Reshaping a nanobody's interface with ImuA

Our starting design is a 120-residue nanobody (VHH) modelled against ImuA, a translesion DNA synthesis-associated protein from Alteromonas. Every structure and outcome here is a prediction, with no binding measurements behind it.

Target sequence: MSALITHLKNKQLVWQASQQAQTAAAKIATGVAELDQALNGGFPKQGVVRINSVMGIGELKLCMPIIQQRQQDKRQLFVMAPPVQINAEMLIAHDIAIEQVFFVANDDKANQLWACEQCLKSGLCHTVLLWQSKLSLTQAKRLQVAAEQGDCLLLLFEYNSVAQPLPISLSMNLSREQDVLHINIAKQRGGWPVSDLTVKHTLNSIRQRYQTVAQPHTKNNIVALHAQR

Starting nanobody: DVQLVESGGGLVQPGGSLRLSCAASGDLSSILGMGWYRQAPGKQRELVATIIYNGVEHYADSVKGRFTISRDNAKNTVYLQMNSLRPEDTAVYYCNAMKFDPSGNLLGYWGQGTLVTVSS

Structure prediction before any mutation:
């Protein structure tokens, strides 16, 4: 009895320590304790993270701690097809090194996805932000593979999309009721889905920060623009 | 209109060293960065190291501490110094460059590859 119980406890304890150490090393905390617990430490360091919501409920603000941590890598942040203009003041307010930020303006959905895939697999970017909805399974798999190949994190913002299983690292649906953020973790690799996670998430109006037009860094950096520039 | 030519591959014993070179030519304006990938037989091409336009280096975890990327701007050449080589480093090594064209489109260029064999 005693020796058997000790054996089972030792086996169980070793298993748990190994799993926790491995999980902690692979994740980036969001700073929202309930979400980080549900994600077994936070966002993956590489791969695709899909965030589906209505526009303007704090979906980008939720990711700012992730971007802040990723920039310690010292590679570039690529911002692709943002739905509103993101200005330097907003990035500076979140301690983002604007000299490492590149904006890619391209109105063709296929070109945006191709450019995103190239950036992800290039190894030149620590993080890519992309705003696109209704990706096919093939498109999502290509982006996931590219992100893994290039050791890069893609934050994919979708608006008003239907639920569908995608072959990616993390998929979440967000909704907001005043200062309460409702989160459904539809899929996560190495973990279980989580329904109806509710967190307090104060929103400083992110729309107010989108209004500034010029980016001081972009005058000296590469910007993917149409030929008229 | 960027051409990349790799050289320096070969056969080496475990624990040995090799230095790869990637010479770039053509229209090199607006190069975002250059780097090295490798592909072992039956495997997908994987990142090894990159150097971006401002000199920042990045390394895959599997090579960090053993490999060093560097750049000679006068020669338009990027180097990969590979030390403490292991059999798992056996692969074809490809040079990569990415740049924006004058219209702002993102372009990627690849070399032909150079074989590195690490055998006991």
């Amino acid at each position: 009895m005693s020796a058997l119980i000790t054996h089972l406890k030792n086996k169980q304890l070793v298993w748990q320590a190994s799993q926790q150490a491995q999980t902690a090393a692979a994740k980036i905390a969001t700073g929202v304790a309930e979400l980080d617990q549900a994600l077994n430490g936070g966002f993956p360091k590489q791969g695709v993270v899909r965030i589906n919501s209505v526009m303007g409920i704090g979906e980008l603000k939720l990711c700012m701690p992730i971007i802040q941590q990723r920039q310690q890598d010292k590679r570039q942040l690529f911002v692709m097809a943002p739905p509103v203009q993101i200005n330097a003041e907003m990035l500076i307010a979140h301690d983002i090194a604007i000299e490492q930020v590149f904006f890619v303006a391209n109105d063709d959905k296929a070109n945006q996805l191709w450019a995103c895939e190239q950036c992800l697999k290039s190894g030149l970017c620590h993080t890519v932000l992309l705003w696109q909805s209704k990706l096919s399974l093939t498109q999502a798999k290509r982006l996931q593979v590219a992100a893994e190949q290039g050791d890069c994190l893609l934050l994919l913002f979708e608006y008003n999309s239907v639920a569908q299983p995608l072959p990616i690292s993390l998929s979440m649906n967000l909704s907001r009721e005043q200062d309460v953020l409702h989160i459904n973790i539809a899929k996560q690799r190495g973990g279980w889905p989580v329904s109806d996670l509710t967190v307090k998430h104060t929103l400083n109006s992110i729309r107010q920060r989108y209004q500034t037009v010029a980016q001081p860094h972009t005058k000296n950096n590469i910007v993917a623009l149409h030929a008229q520039r | 209109d960027v051409q990349l030519v790799e050289s320096g591959g070969g056969l080496v014993q475990p624990g040995g060293s090799l230095r790869l070179s990637c010479a770039a030519s053509g229209d090199l304006s607006s190069i975002l960065g250059m780097g090295w990938y490798r592909q072992a037989p039956g495997k997908q091409r994987e990142l090894v190291a990159t150097i971006i336009y401002n000199g920042v280096e990045h390394y895959a975890d599997s090579v960090k501490g053993r490999f060093t990327i560097s750049r000679d701007n006068a020669k338009n050449t990027v180097y990969l110094q590979m030390n403490s080589l292991r059999p798992e480093d056996t692969a074809v090594y490809y040079c990569n460059a990415m740049k924006f064209d004058p219209s702002g489109n993102l372009l990627g260029y690849w070399g032909q590859g150079t074989l590195v064999t690490v055998s006991s």

Numbering runs sequentially along each chain, without an antibody scheme. The nanobody's framework residues Y37 and L47 join L32 of CDR1, T50 of CDR2 and M98 of CDR3 around the target's K121–L124 stretch. More of CDR2 lies along target K74–Q76, while CDR3 reaches target Q118, C119 and I222. Each variant edits the best design so far, called the template.

1. Q: Binder L32 in CDR1 packs against target L124. In CDR2, I51 has no steady contact and H58 hydrogen-bonds to target R75 and D151. Do L32Y, I51M and H58K weaken predicted binding? A: Yes, greatly, and no reliable pose emerges. Lysine may be repelled by target R75, or tyrosine may crowd L124, but the edits cannot be separated.

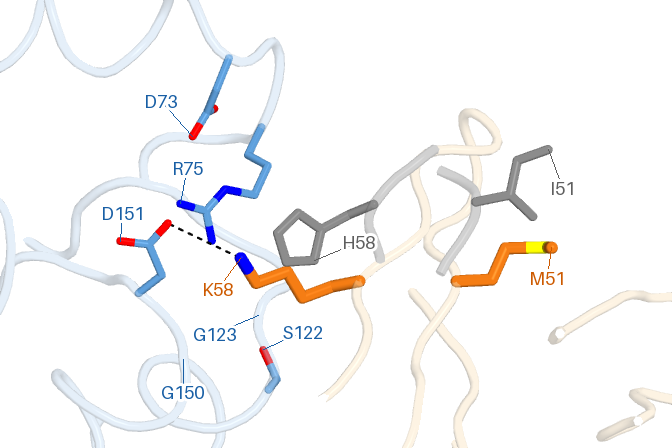
H58K and I51M with target R75, G123 and D151, showing old side chains in gray, new ones in orange and target residues in blue. Here and below, any dashes link polar atoms that lie close in one sampled model; the text goes by what most predictions agree on, which may be fewer bonds.

2. Q: In CDR3, F100 rests on target I222, P102 has no steady partner and S103 grazes target H226. What is the expected effect of F100L, P102V and S103Y? A: Binding is expected to improve greatly, and this becomes the template. The pose shifts and L100 meets target F102, while V102 and Y103 find no steady contacts. A smaller side chain at 100 and the loss of a rigid proline may let the loop settle differently.

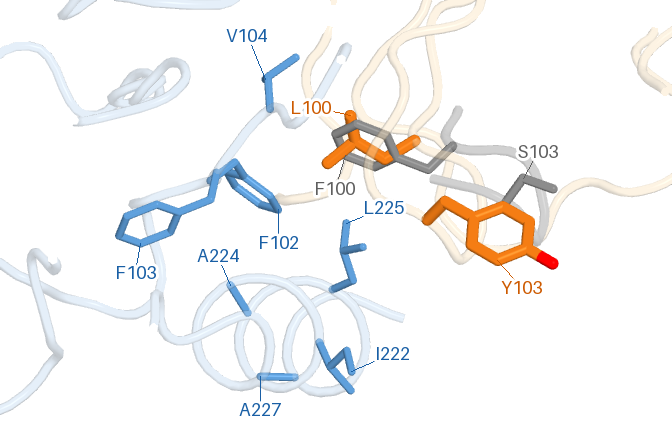
F100L and S103Y with target F102, V104 and I222.

3. Q: G104 in CDR3 has no steady target contact. Would G104N bind better or worse than the template? A: Better, by prediction, so it carries forward. N104 hydrogen-bonds to the backbone of target F103, pairs its own backbone with target A105 and touches K219. This lone edit probably helps by fastening a flexible loop to the edge of a target strand.

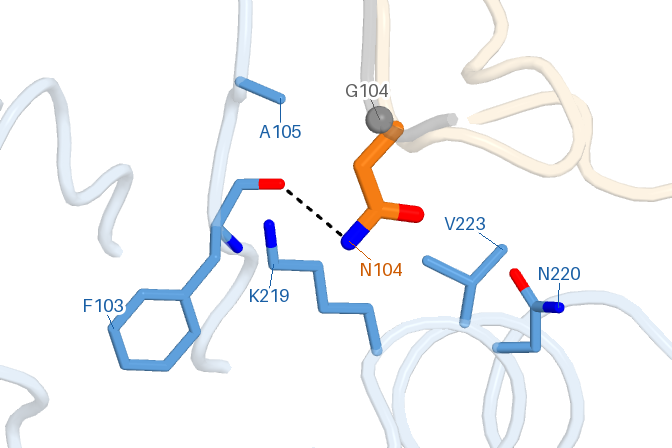
G104N with target F103, A105 and K219.

4. Q: Y53 in CDR2 lies against target Q76 and F102 and hydrogen-bonds to the E99 backbone. L106 in CDR3 touches target A115 and C119. Are Y53K and L106Y predicted to be deleterious? A: Yes, severely, leaving no trustworthy pose. Lysine gives up an aromatic face, and tyrosine may be too bulky against the target's helix.

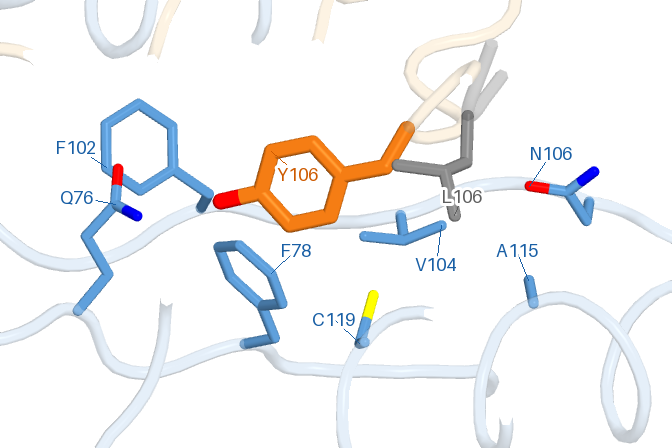
L106Y, laid onto the template's pose, with target V104, A115 and C119.

5. Q: Starting from those same Y53 and L106 contacts, is the Y53L and L106I variant predicted to be the better binder? A: No, it is predicted to be worse. The pose moves, L53 has no steady partner, and I106 trades target A115 for V104 while keeping C119. Losing tyrosine's ring and hydroxyl is a plausible cause, though isoleucine's different branching may contribute.

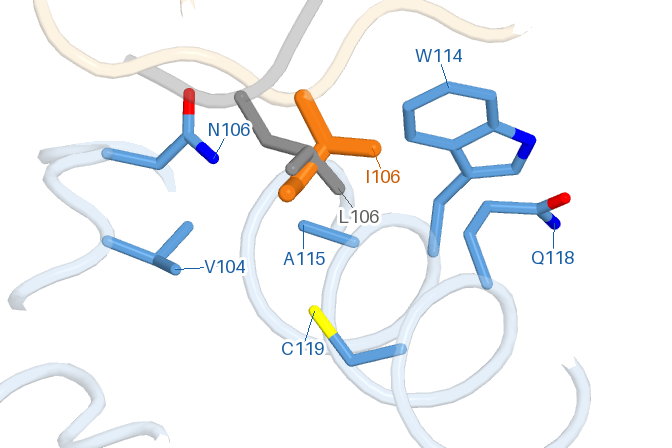
L106I with target V104, A115 and C119.

6. Q: Binder Y53 and L100 both touch target F102, and Y53 also reaches Q76 and E99. Do Y53F and L100F weaken predicted binding? A: Yes, by a wide margin. In a shifted pose, F53 meets target F102 and H226 but loses Q76 and the E99 hydrogen bond. F100 touches target F102, V104 and L225. The missing hydroxyl or the restored bulk at 100 could be responsible.

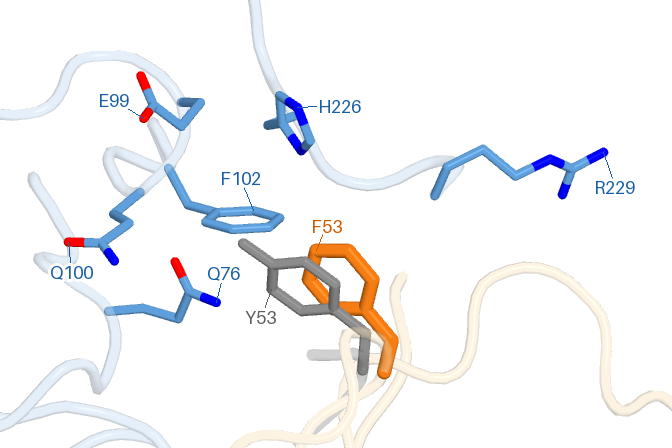
Y53F with target Q76, E99, F102 and H226.

7. Q: Neither S30 in CDR1 nor D101 in CDR3 touches the target steadily. What should we expect from S30V and D101L? A: Much weaker predicted binding, with the nanobody's placement uncertain. The contacts do not explain this, though these polar residues may support the loops' shapes.

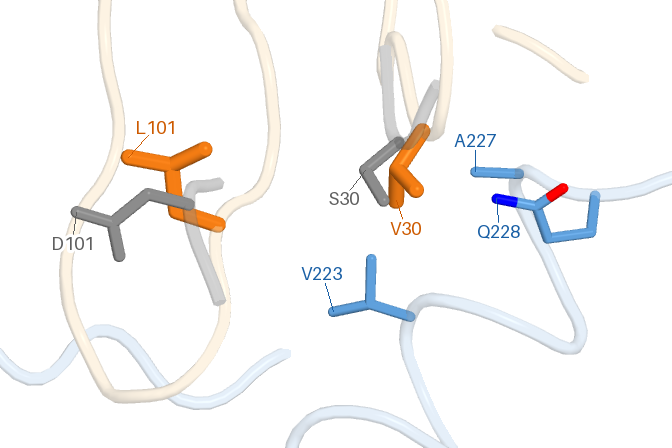
S30V and D101L, laid onto the template's pose, with target V223, A227 and Q228.

8. Q: H58 in CDR2 contacts target R75, G123 and D151, while Y103 in CDR3 brushes target A105. Would H58Y with Y103H bind better or worse? A: Neither: predicted binding is about the same, and the template stays. Y58 packs against target R75 and D151 and hydrogen-bonds to the latter, while H103 remains peripheral. Either polar ring seems to suit this charged pair.

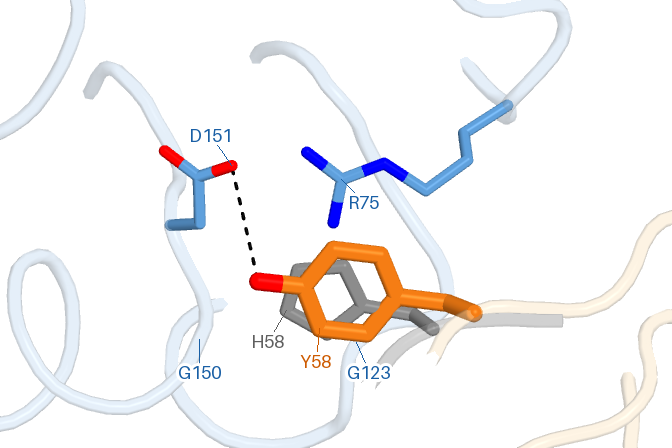
H58Y with target R75, G123 and D151.

9. Q: S30 in CDR1 has no steady partner, and N105 in CDR3 only skims target A105. Are S30A and N105D deleterious in the model? A: Yes, strongly, and no dependable pose is found. The contacts offer no clear reason. Both variants that replace S30 fare badly, but here the new negative charge is also a suspect.

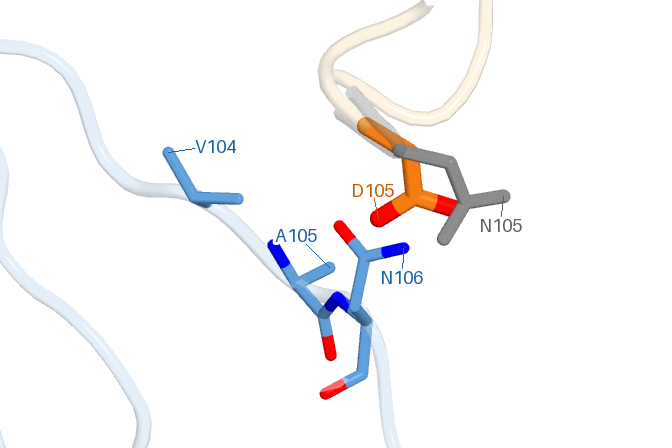
N105D, laid onto the template's pose, with target V104, A105 and N106.

10. Q: S29 in CDR1 has no steady contact. In CDR2, T50 hydrogen-bonds to the target's S122 backbone and touches G123 and L124, while H58 meets target R75, G123 and D151. Do S29L, T50L and H58S make a better predicted binder? A: No, a far worse one, without a settled pose. Leucine at 50 cannot supply threonine's side-chain hydrogen bond, and serine at 58 lacks a ring, so either could matter.

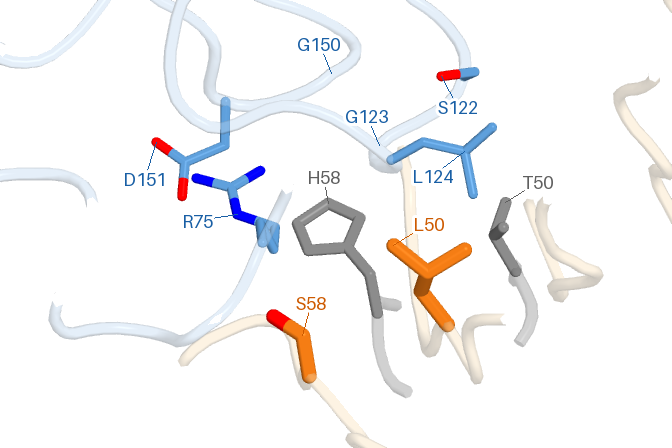
T50L and H58S with target R75, S122, G123, L124 and D151.

11. Q: I52 in CDR2 packs against target R75, Q76 and L124, while G108 in CDR3 has no steady partner. Do I52T and G108S weaken predicted binding? A: No, they strengthen it, giving a new template. T52 keeps target Q76 and L124 but releases R75, and S108 makes no steady contact. Binder Y37 and T50 gain hydrogen bonds to the target backbone at S122 and G123, respectively. Smaller, more polar threonine may fit this partly polar spot better, although S108 could act indirectly.

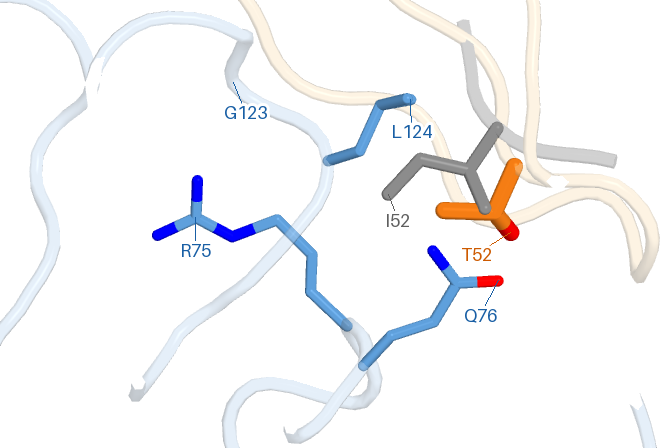
I52T with target R75, Q76 and L124.

12. Q: Binder T52 touches target Q76 and L124. Binder L106 now nestles against target W114, A115, Q118 and C119, with a backbone hydrogen bond to target N106. What is the expected effect of T52Y and L106I? A: A large drop in expected binding, with no convincing pose. Tyrosine may overfill the space at 52, and isoleucine may fit the helix less well.

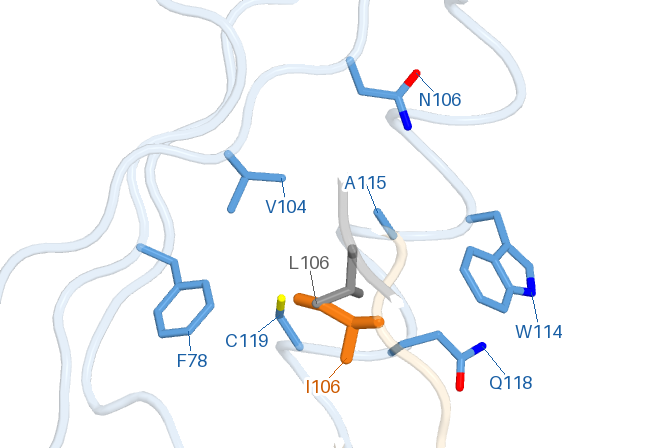
L106I with target W114, A115, Q118 and C119.

13. Q: Binder T52 and L106 hold those same contacts, while L100 only grazes target F103 and V104. Would T52P, L100F and L106F bind better or worse? A: Far worse, by prediction, and the pose is unresolved. Proline could distort CDR2, and two added rings could crowd CDR3.

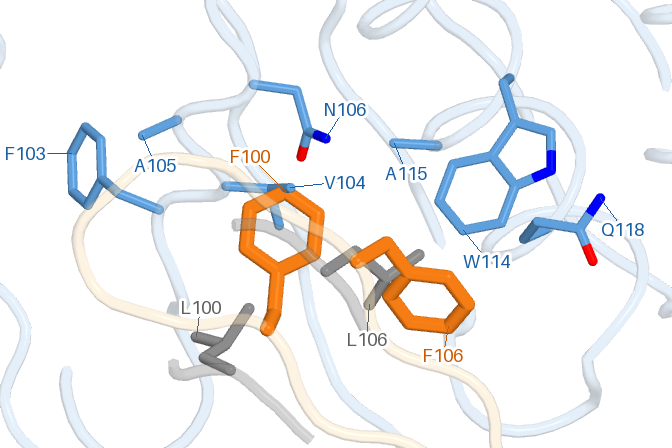
L106F and L100F, laid onto the template's pose, with target F103, V104, W114 and Q118.

14. Q: M98 in CDR3 spans target Q118, C119, S122 and L124. Is M98E predicted to be deleterious? A: Yes. E98 retains only target S122 and L124, and binder T52 loses L124. Glutamate's charge probably suits this uncharged patch less well than methionine's flexible, nonpolar chain.

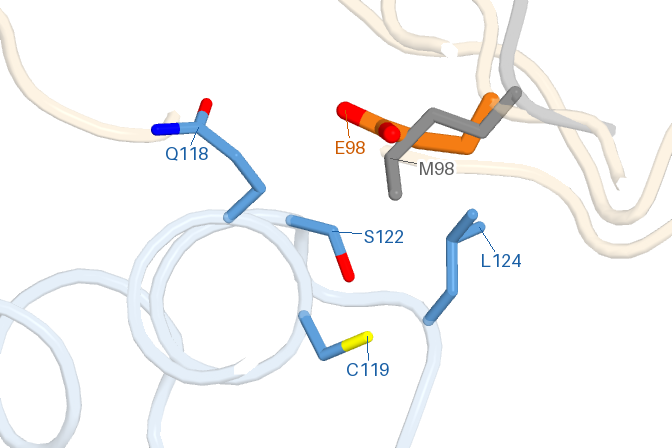
M98E with target Q118, C119, S122 and L124.

15. Q: I51 in CDR2 has only marginal contact with target L124, and N105 in CDR3 rests against target N106. Is the I51R and N105Q variant the better predicted binder? A: No, it is comparable, so the template stands. R51 just brushes target L124, and Q105 just brushes target A105. Both positions seem peripheral enough to accept these longer side chains.

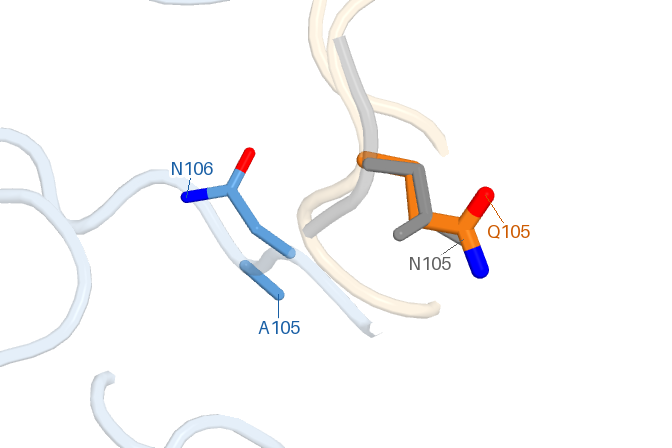
N105Q with target A105 and N106.

The best design is variant 11, carrying I52T, F100L, P102V, S103Y, G104N and G108S. It has a confidently modelled interface and is predicted to bind far better than the start.

Final nanobody: DVQLVESGGGLVQPGGSLRLSCAASGDLSSILGMGWYRQAPGKQRELVATITYNGVEHYADSVKGRFTISRDNAKNTVYLQMNSLRPEDTAVYYCNAMKLDVYNNLLSYWGQGTLVTVSS

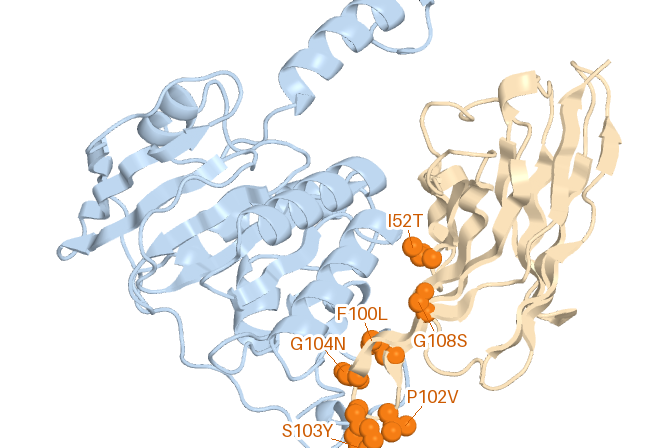
The final complex, with the target pale blue, the binder pale orange and side chains that differ from the start as orange spheres.

So what does ImuA want from a binder? The predictions favor hydrogen bonds to its exposed backbone: binder Y37 and T50 at target S122 and G123, Y53 at target E99, and N104 at target F103 and A105. They also favor nonpolar packing, with binder L32 against target F78 and F102, M98 across target Q118, C119, S122 and L124, and L106 on the helix at target W114–C119. A compact threonine suits binder position 52, and histidine or tyrosine suits 58, facing target R75 and D151.

The clearest things to avoid are glutamate at binder position 98 and a return to glycine at 104, since single edits test both. Combined edits also caution against replacing binder S30, Y53 or L106, putting tyrosine or proline at 52, or restoring phenylalanine at 100, though none of these is tested alone.